# Side-chain swaps in a minibinder against a DUF2726 domain-containing protein

The binder covered a surface made of an acidic loop and an adjoining helix, on which proline, valine and leucine side chains lay beside several glutamines. This surface belonged to a DUF2726 domain-containing protein from Enterobacteriaceae, and the binder was a 63-residue minibinder with two helices. All structures and effects on binding described here came from computational prediction, and none was measured in a laboratory.

Target sequence: MDEHDQQADINADADENAALDGLSEYFIKKNTILPKVLMDLYVRLSAVFSGQYIIAPQVLARDLVELELEDEPVAPVDVLQAQQYADEFVFDFVLSDAHTGELVLAMINEDAISAQPEGEFIIALFKRTHIPVFRYETLSGLDDNALAVNIAESIDDGRFS

Starting binder sequence: MSPEEKGERKARQRRNVRALKVVFLEVKAAVKALEEQGDYELAELVMGGFEEFAAEAFKEIMQ

The two are predicted to dock like this:
């Protein structure tokens, strides 16, 4: 029985466990992943669109577009900057068809667009790729029928452009 | 080329562009640090060098 071989195996396992234990001590469960206002809007969207749309909260722009290079880009650094913008911009909600999964609409608060340097770029990108975007400021005074109509209009406007 | 081969080529291109983006972020940080020090000529040289590098890298990525 070779203690060196057994001790080395035990020490290697213990070192991994100690590193994991040390790292885990720096983390705590978040109580919630959605602010109250977004949770309230989610509940409204679910009530209005039950069975019609899948509603995904807090979706990165990078998950709604993808890079397609047919030729060398004219401005390579601009492509990299655009990709970084897409990695940073978060939509409040994304609606997809409940039966097909097709992307239908992205939703974003106007304040989030103006607060981020990438916001106007992402909005322009989504217009050029024909992804409808519903831009809103406040929805507290808007009943559910009016909300549904405004969303439908945004879907139609994005497809048309 | 088969649909699977086309998909793999596109996936590889996307991974390579994403790797290049990581380098771009470091270059931007270096340029910012140089500008904060007042080293504007060197900052311009670094960014211009990266622009040339990126052009060559995209040529390779597209092959």
């Amino acid at each position: 029985m070779d203690e060196h071989d057994q001790q080395a195996d035990i020490n290697a396992d213990a070192d991994e466990n100690a590193a994991l234990d040390g790292l885990s001590e720096y983390f705590i469960k978040k109580n919630t992943i959605l602010p109250k206002v977004l949770m309230d809007l989610y509940v409204r969207l679910s009530a209005v669109f039950s069975g019609q749309y899948i509603i995904a909260p807090q979706v990165l722009a990078r998950d709604l577009v993808e890079l397609e290079l047919e030729d060398e880009p004219v401005a390579p650094v601009d492509v990299l900057q655009a990709q970084q913008y897409a990695d940073e911009f978060v939509f409040d909600f994304v609606l997809s068809d409940a039966h097909t999964g097709e992307l239908v609409l992205a939703m974003i608060n106007e304040d989030a667009i103006s607060a981020q340097p990438e916001g106007e770029f992402i909005i322009a990108l989504f217009k050029r790729t024909h992804i409808p975007v519903f831009r809103y400021e406040t929805l507290s005074g808007l009943d559910d029928n009016a909300l549904a109509v405004n969303i439908a209009e945004s879907i139609d406007d994005g497809r048309f452009s | 080329m088969s649909p699977e081969e086309k998909g793999e080529r596109k996936a590889r291109q996307r991974r390579n562009v994403r790797a290049l983006k990581v380098v771009f972020l470091e270059v931007k940080a270096a340029v910012k640090a140089l500008e904060e020090q007042g080293d504007y000529e060197l900052a311009e040289l670094v960014m211009g060098g990266f622009e040339e590098f990126a052009a060559e890298a995209f040529k390779e990525i597209m092959q």

At the start, K10 and R14 on the binder's first helix paired with glutamates in the target loop, while L20, K21, F24, L25 and K28 ran along the target helix. The binder's second helix supplied the hydrophobic F50, F58 and M62. In each trial, a script applied several swaps to the best design so far, called the parent.

Trial 1. In the A54Q, A55W, F58M and K59R variant, predicted binding was weaker than in the parent. All four swaps lay on the second helix, where F58 had rested against target L69, P73, P76, V79 and L80, and both alanines had grazed target P76. The variant could not be placed reliably. Crowding at the alanine sites or loss of the ring may have been responsible.

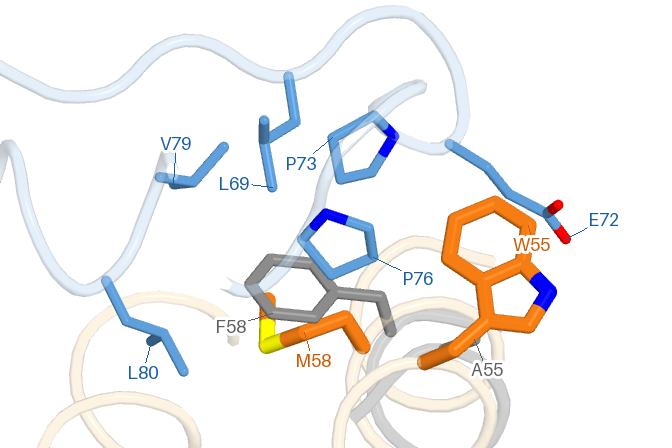
F58M and A55W laid onto the parent's pose near target P73, P76 and L80, with old side chains gray, new ones orange and target residues blue. The close-ups each come from a single predicted structure, whose polar contacts are dashed; some don't hold up in repeat predictions, and the text doesn't count them.

Trial 2. R14I, K28L, A54I and K59E brought a predicted loss in complex formation. R14 had formed salt bridges with target E66 and E68 and a hydrogen bond to the backbone of target L67, while K28 had bonded to target Q81. No dependable pose emerged, but isoleucine and leucine side chains cannot make those bonds, and E59 may have repelled target E72.

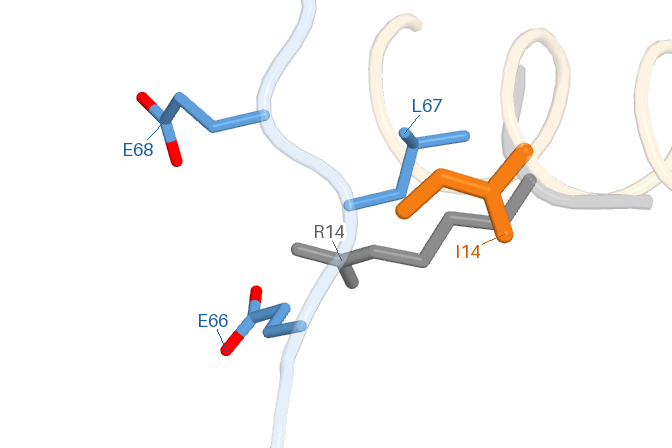
R14I beside target E66, L67 and E68.

Trial 3. For the R14L and F24I variant, the computed strength of binding shrank. The swaps removed both the arginine that had held the acidic loop and the ring that had covered target V77, L80 and Q81. The binder's position became uncertain, and either loss could have mattered.

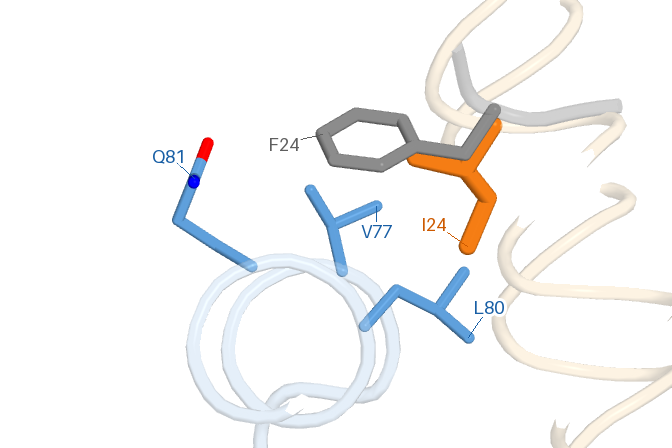
F24I superimposed on the parent's pose, with target V77, L80 and Q81.

Trial 4. After K10E, F24K, L25G and F58L, the modelled interface was less stable. No reliable arrangement was found. K10 had paired with target E68, which a glutamate would probably repel. Two aromatic rings also disappeared from the hydrophobic patch around target L80, and glycine may have loosened the binder's first helix.

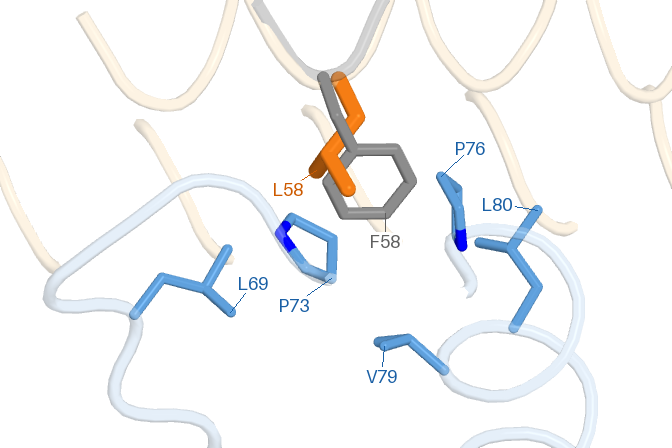
F58L overlaid on the parent's pose, among target L69, P73, P76, V79 and L80.

Trial 5. In the F24Y and E26V variant, predicted binding was far stronger than in the parent. Y24 kept the ring's contacts with target V77, L80 and Q81 and added a hydrogen bond to that glutamine. Tyrosine plausibly suited this boundary between nonpolar and polar surface. Binder position 26 had no lasting target contact before or after, although its contribution could not be excluded. This variant became the parent.

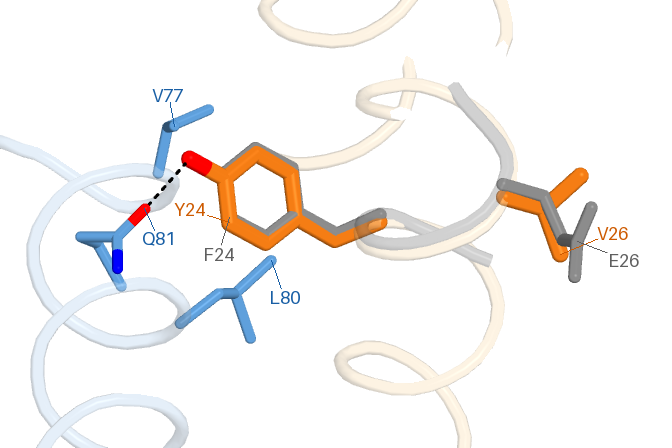
F24Y and E26V, shown with target V77, L80 and Q81.

Trial 6. M1P and N16D made essentially no difference to predicted complex formation. Neither site, at the binder's amino terminus and in its first helix, engaged the target steadily with either side chain. The parent was retained.

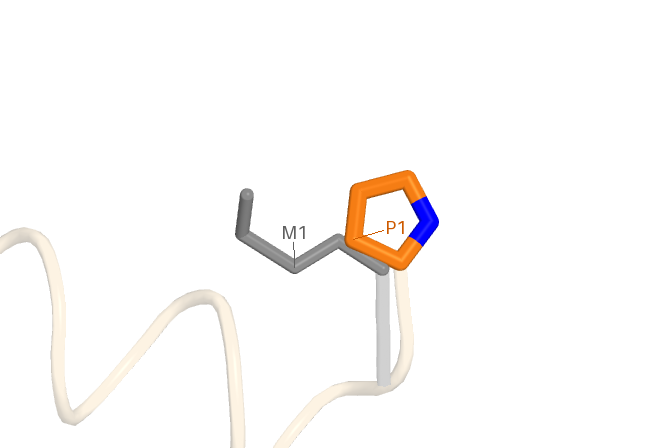
M1P, with no target residue near enough to draw.

Trial 7. For the E5T, K21A, L25V and F58M variant, the computed strength of binding stayed about level. A21 gave up lysine's bonds to target Q84 and D87 and lay against target L80 and Q83, while M58 reached only target P73 and P76. The R18 salt bridge to target D87 and the Y24 hydrogen bond also went. New contacts from V17 to target Q83 and from K28 to target Q84 may have compensated. The swaps were not kept.

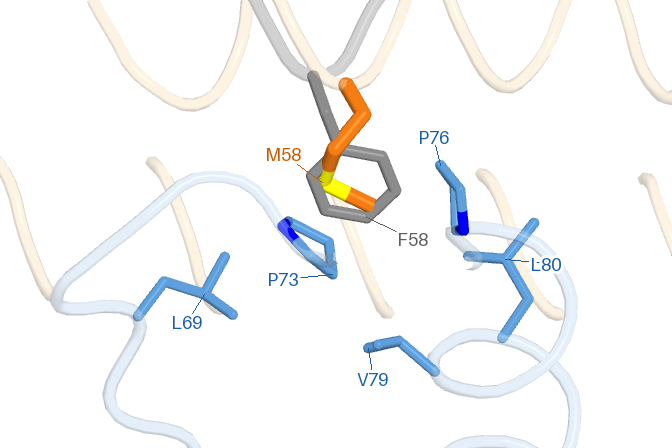
F58M near target L69, P73, P76, V79 and L80.

Trial 8. The interface after R18S and A54W was predicted to be far less stable. R18 had paired with target D87, despite lying near the like charge of target R62, and A54 had just reached target P76, V77 and L80. Tryptophan may have been too large for that space, but without a trustworthy pose the cause remained open.

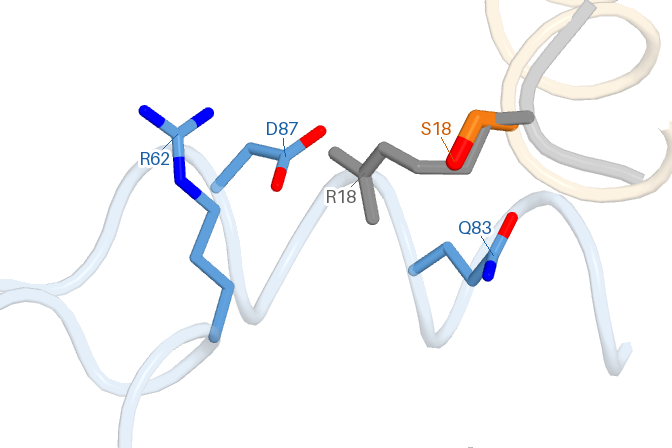
R18S laid onto the parent's pose, beside target R62, Q83 and D87.

Trial 9. In the K21L, E51M, F58Y and K59T variant, expected binding was far weaker than in the parent. K21 had bonded to target Q84 and D87, while E51 and K59 had touched target V77 and E72, respectively. The new contacts could not be established. One possible cost was the Y58 hydroxyl entering a largely nonpolar site.

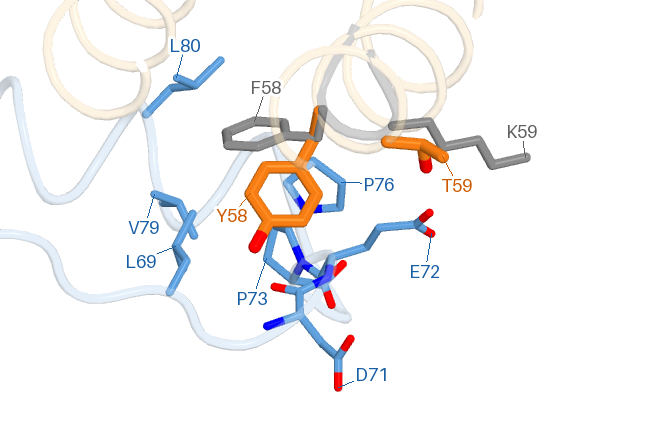
F58Y and K59T overlaid on the parent's pose, near target L69, E72, P76 and L80.

Trial 10. For Y24W and M62K, the predicted consequence was a large loss in complex formation. W24 kept tyrosine's partners, including the hydrogen bond to target Q81. K62 bonded to the backbone of target E70 but lost methionine's packing against target L69 and E72. K10 also stopped packing against target E68, and R18 lost its salt bridge. The contacts pointed more toward M62K, although the larger ring at binder position 24 may have contributed.

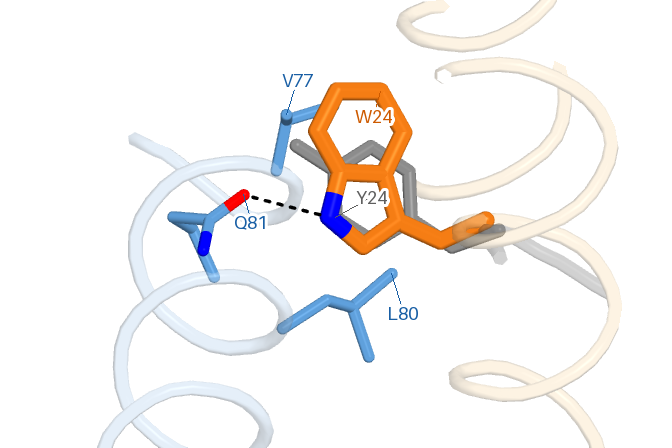
Y24W against target V77, L80 and Q81.

Trial 11. For the F50Y and F58Y variant, the computed strength of binding fell sharply. Both phenylalanines had met the hydrophobic patch around target L80, and the variant had no convincing placement. Burying a hydroxyl without a hydrogen-bond partner is costly, which may have applied at either site.

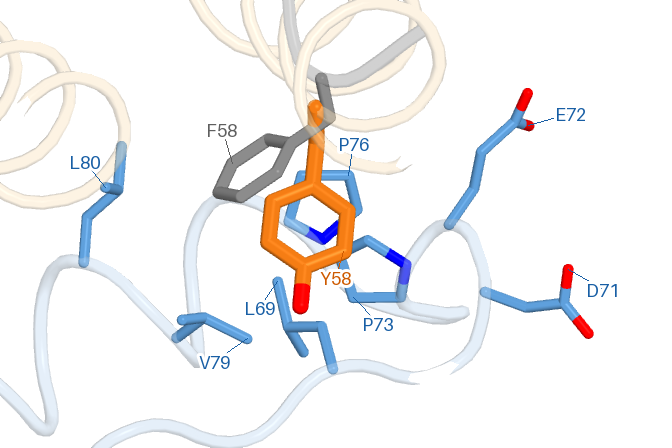
F58Y superimposed on the parent's pose, with target L69, P73, P76, V79 and L80.

Trial 12. After E5T, K21A, V22P and L25A, the modelled interface was more stable. Both alanines touched target Q84; V17, R18 and A21 reached target Q83; and K28 gained a hydrogen bond to target Q84. Smaller side chains may have let the helices settle together, outweighing the loss of both salt bridges to target D87, the Y24 hydrogen bond and K59's packing against target E72. T5 and P22 made no steady target contact, and proline usually strains a helix, so their roles were unclear. All four swaps were carried forward.

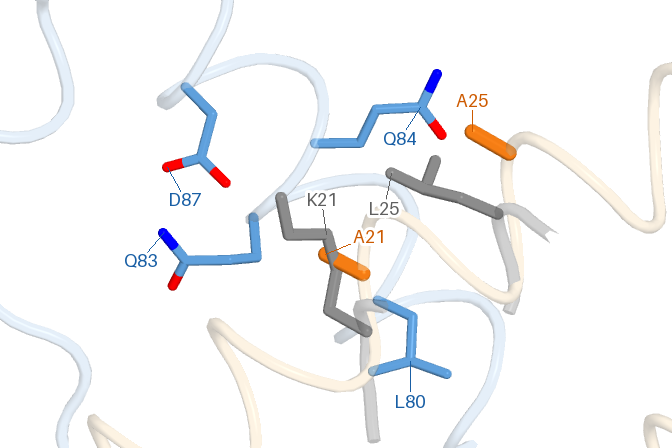
K21A and L25A facing target L80, Q83, Q84 and D87.

Trial 13. In the K28R and F58I variant, predicted binding was much weaker than in the parent. Arginine preserved the charge but lost lysine's hydrogen bonds to target Q81 and Q84. The shorter, branched I58 no longer reached target L69 or L80, and L20 also parted from target L80. Either set of losses could have outweighed the restored Y24 hydrogen bond.

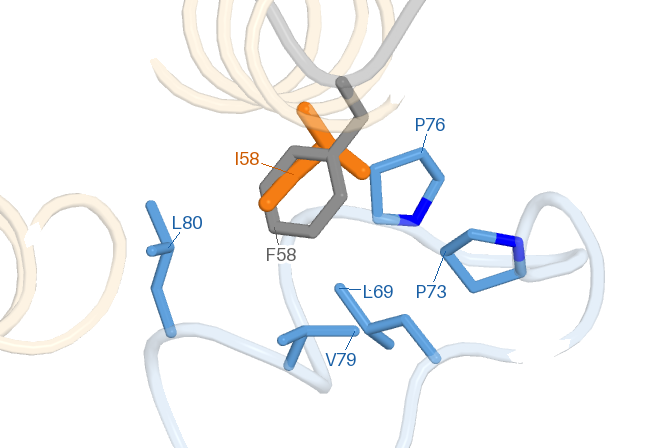
F58I among target L69, P73, P76, V79 and L80.

Trial 14. N16D and Y40H produced a predicted gain in complex formation. Neither site, one on each binder helix, held a steady target contact, and R18 lost its packing against target Q83, so the contacts did not explain the result. N16D had been neutral alongside M1P, but in a different parent, which left the credit unresolved. This variant became the parent.

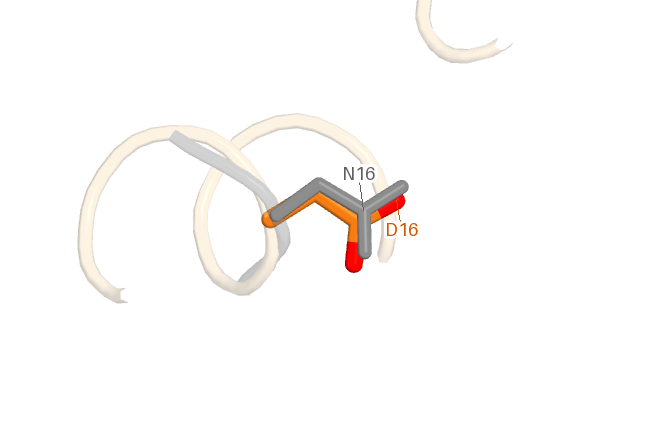
N16D, with no target residue within drawing distance.

Trial 15. For the A21K and A25L variant, the computed strength of binding dropped steeply. Restoring these original residues recovered both salt bridges to target D87 and the Y24 hydrogen bond, but binder positions 17 and 21 lost contact with target Q83. The reversal supported the alanine pair in this background, and suggested that close fit mattered more than extra polar bonds.

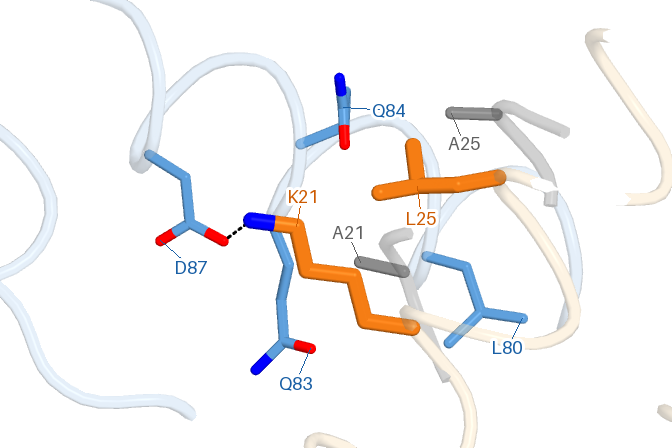
A21K and A25L opposite target L80, Q83, Q84 and D87.

Trial 16. The interface after V17F and A54F was predicted to be much less stable. F17 left target Q83 and reached target L69, V79 and L80, while F54 pressed against target P76, V77 and L80, which alanine had only brushed. However, K10, F50 and F58 lost packing against target E68, V77 and V79, respectively. The added rings may have wedged established contacts apart.

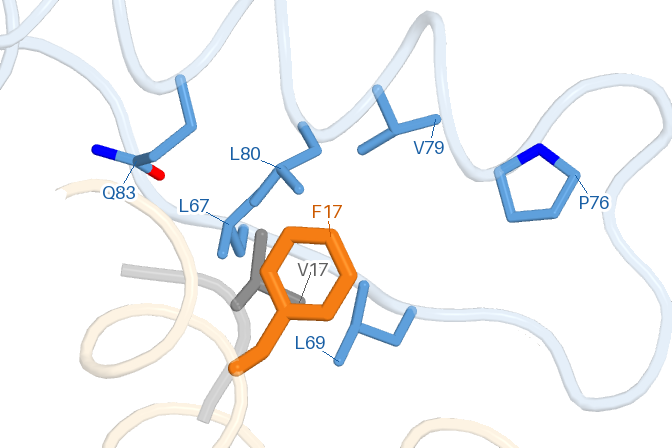
V17F with target L67, L69, V79, L80 and Q83.

Trial 17. In the R18E and E51D variant, expected binding was far weaker than in the parent. E18 turned a like-charge encounter with target R62 into a salt bridge, and D51 stayed marginal to target V77. Meanwhile, V17 and A21 both left target Q83, and A21 also left target Q84. The new charge pair apparently failed to make up for that packing.

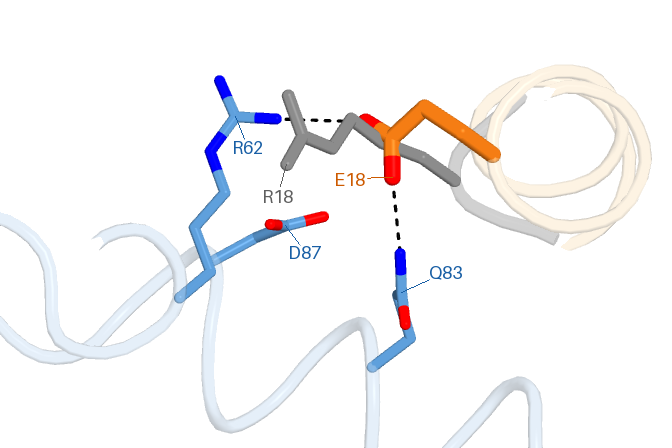
R18E near target R62, Q83 and D87.

Trial 18. R18Q and F58W led to a predicted loss in complex formation. Q18 removed the positive charge near target R62 and touched target Q83, while W58 traded target P73 for L69. R14 lost its salt bridge to target E68, and M62 left target D71 and E72, suggesting that the larger ring may have disturbed the hold on the loop.

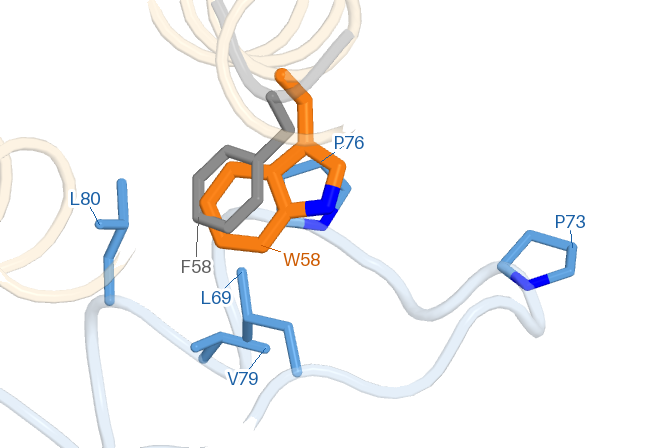
F58W beside target L69, P73, P76, V79 and L80.

Trial 19. For the R18Y and K59T variant, the computed strength of binding declined. Y18 lay against target Q83, T59 formed a hydrogen bond to target E72, which lysine had only skimmed, and A25 gained packing against target Q84. These contacts did not account for the decline, although removing two positive charges may have reduced attraction to the acidic target.

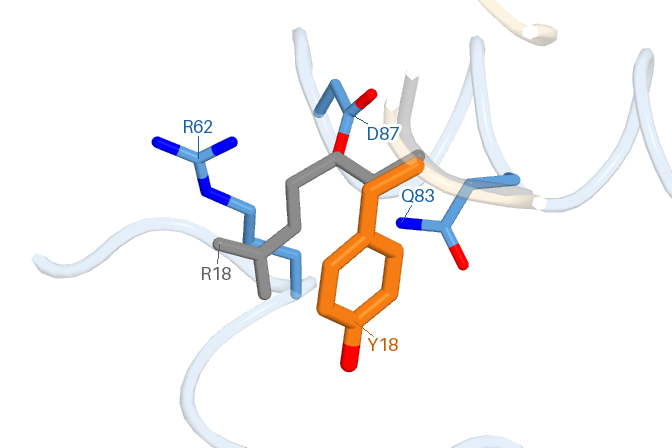
R18Y alongside target R62, Q83 and D87.

The best design came from trial 14 and was predicted to bind far better than the start, with a confidently modelled interface. It carried E5T, N16D, K21A, V22P, F24Y, L25A, E26V and Y40H.

Final binder sequence: MSPETKGERKARQRRDVRALAPVYAVVKAAVKALEEQGDHELAELVMGGFEEFAAEAFKEIMQ

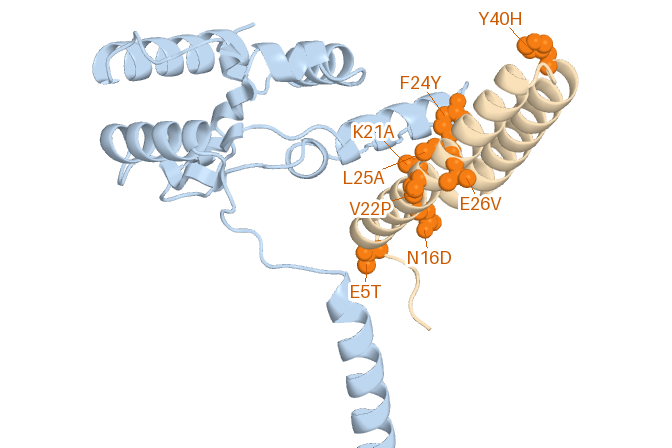
The final complex, with the target pale blue, the binder pale orange and side chains that differ from the start as orange spheres.

Because swaps always came in groups, preferences at single positions remained inferences. At the acidic loop, the predictions favored the positive binder residues K10 and R14, facing target E66 and E68. Over the hydrophobic surface from target L69 to L80, they favored binder L20, F50, F58 and M62. Along the target's glutamines, they favored tyrosine at binder position 24, lysine at 28 and compact side chains at 17, 21 and 25.

The predictions disfavored variants with bulk at binder position 54, hydroxyls on the rings at 50 and 58, or lysine at 62. No variant that replaced F58 improved on its parent, and all that replaced R14 or R18 fared worse. Extra salt bridges and hydrogen bonds were a poor guide to predicted binding when they came at the expense of existing packing.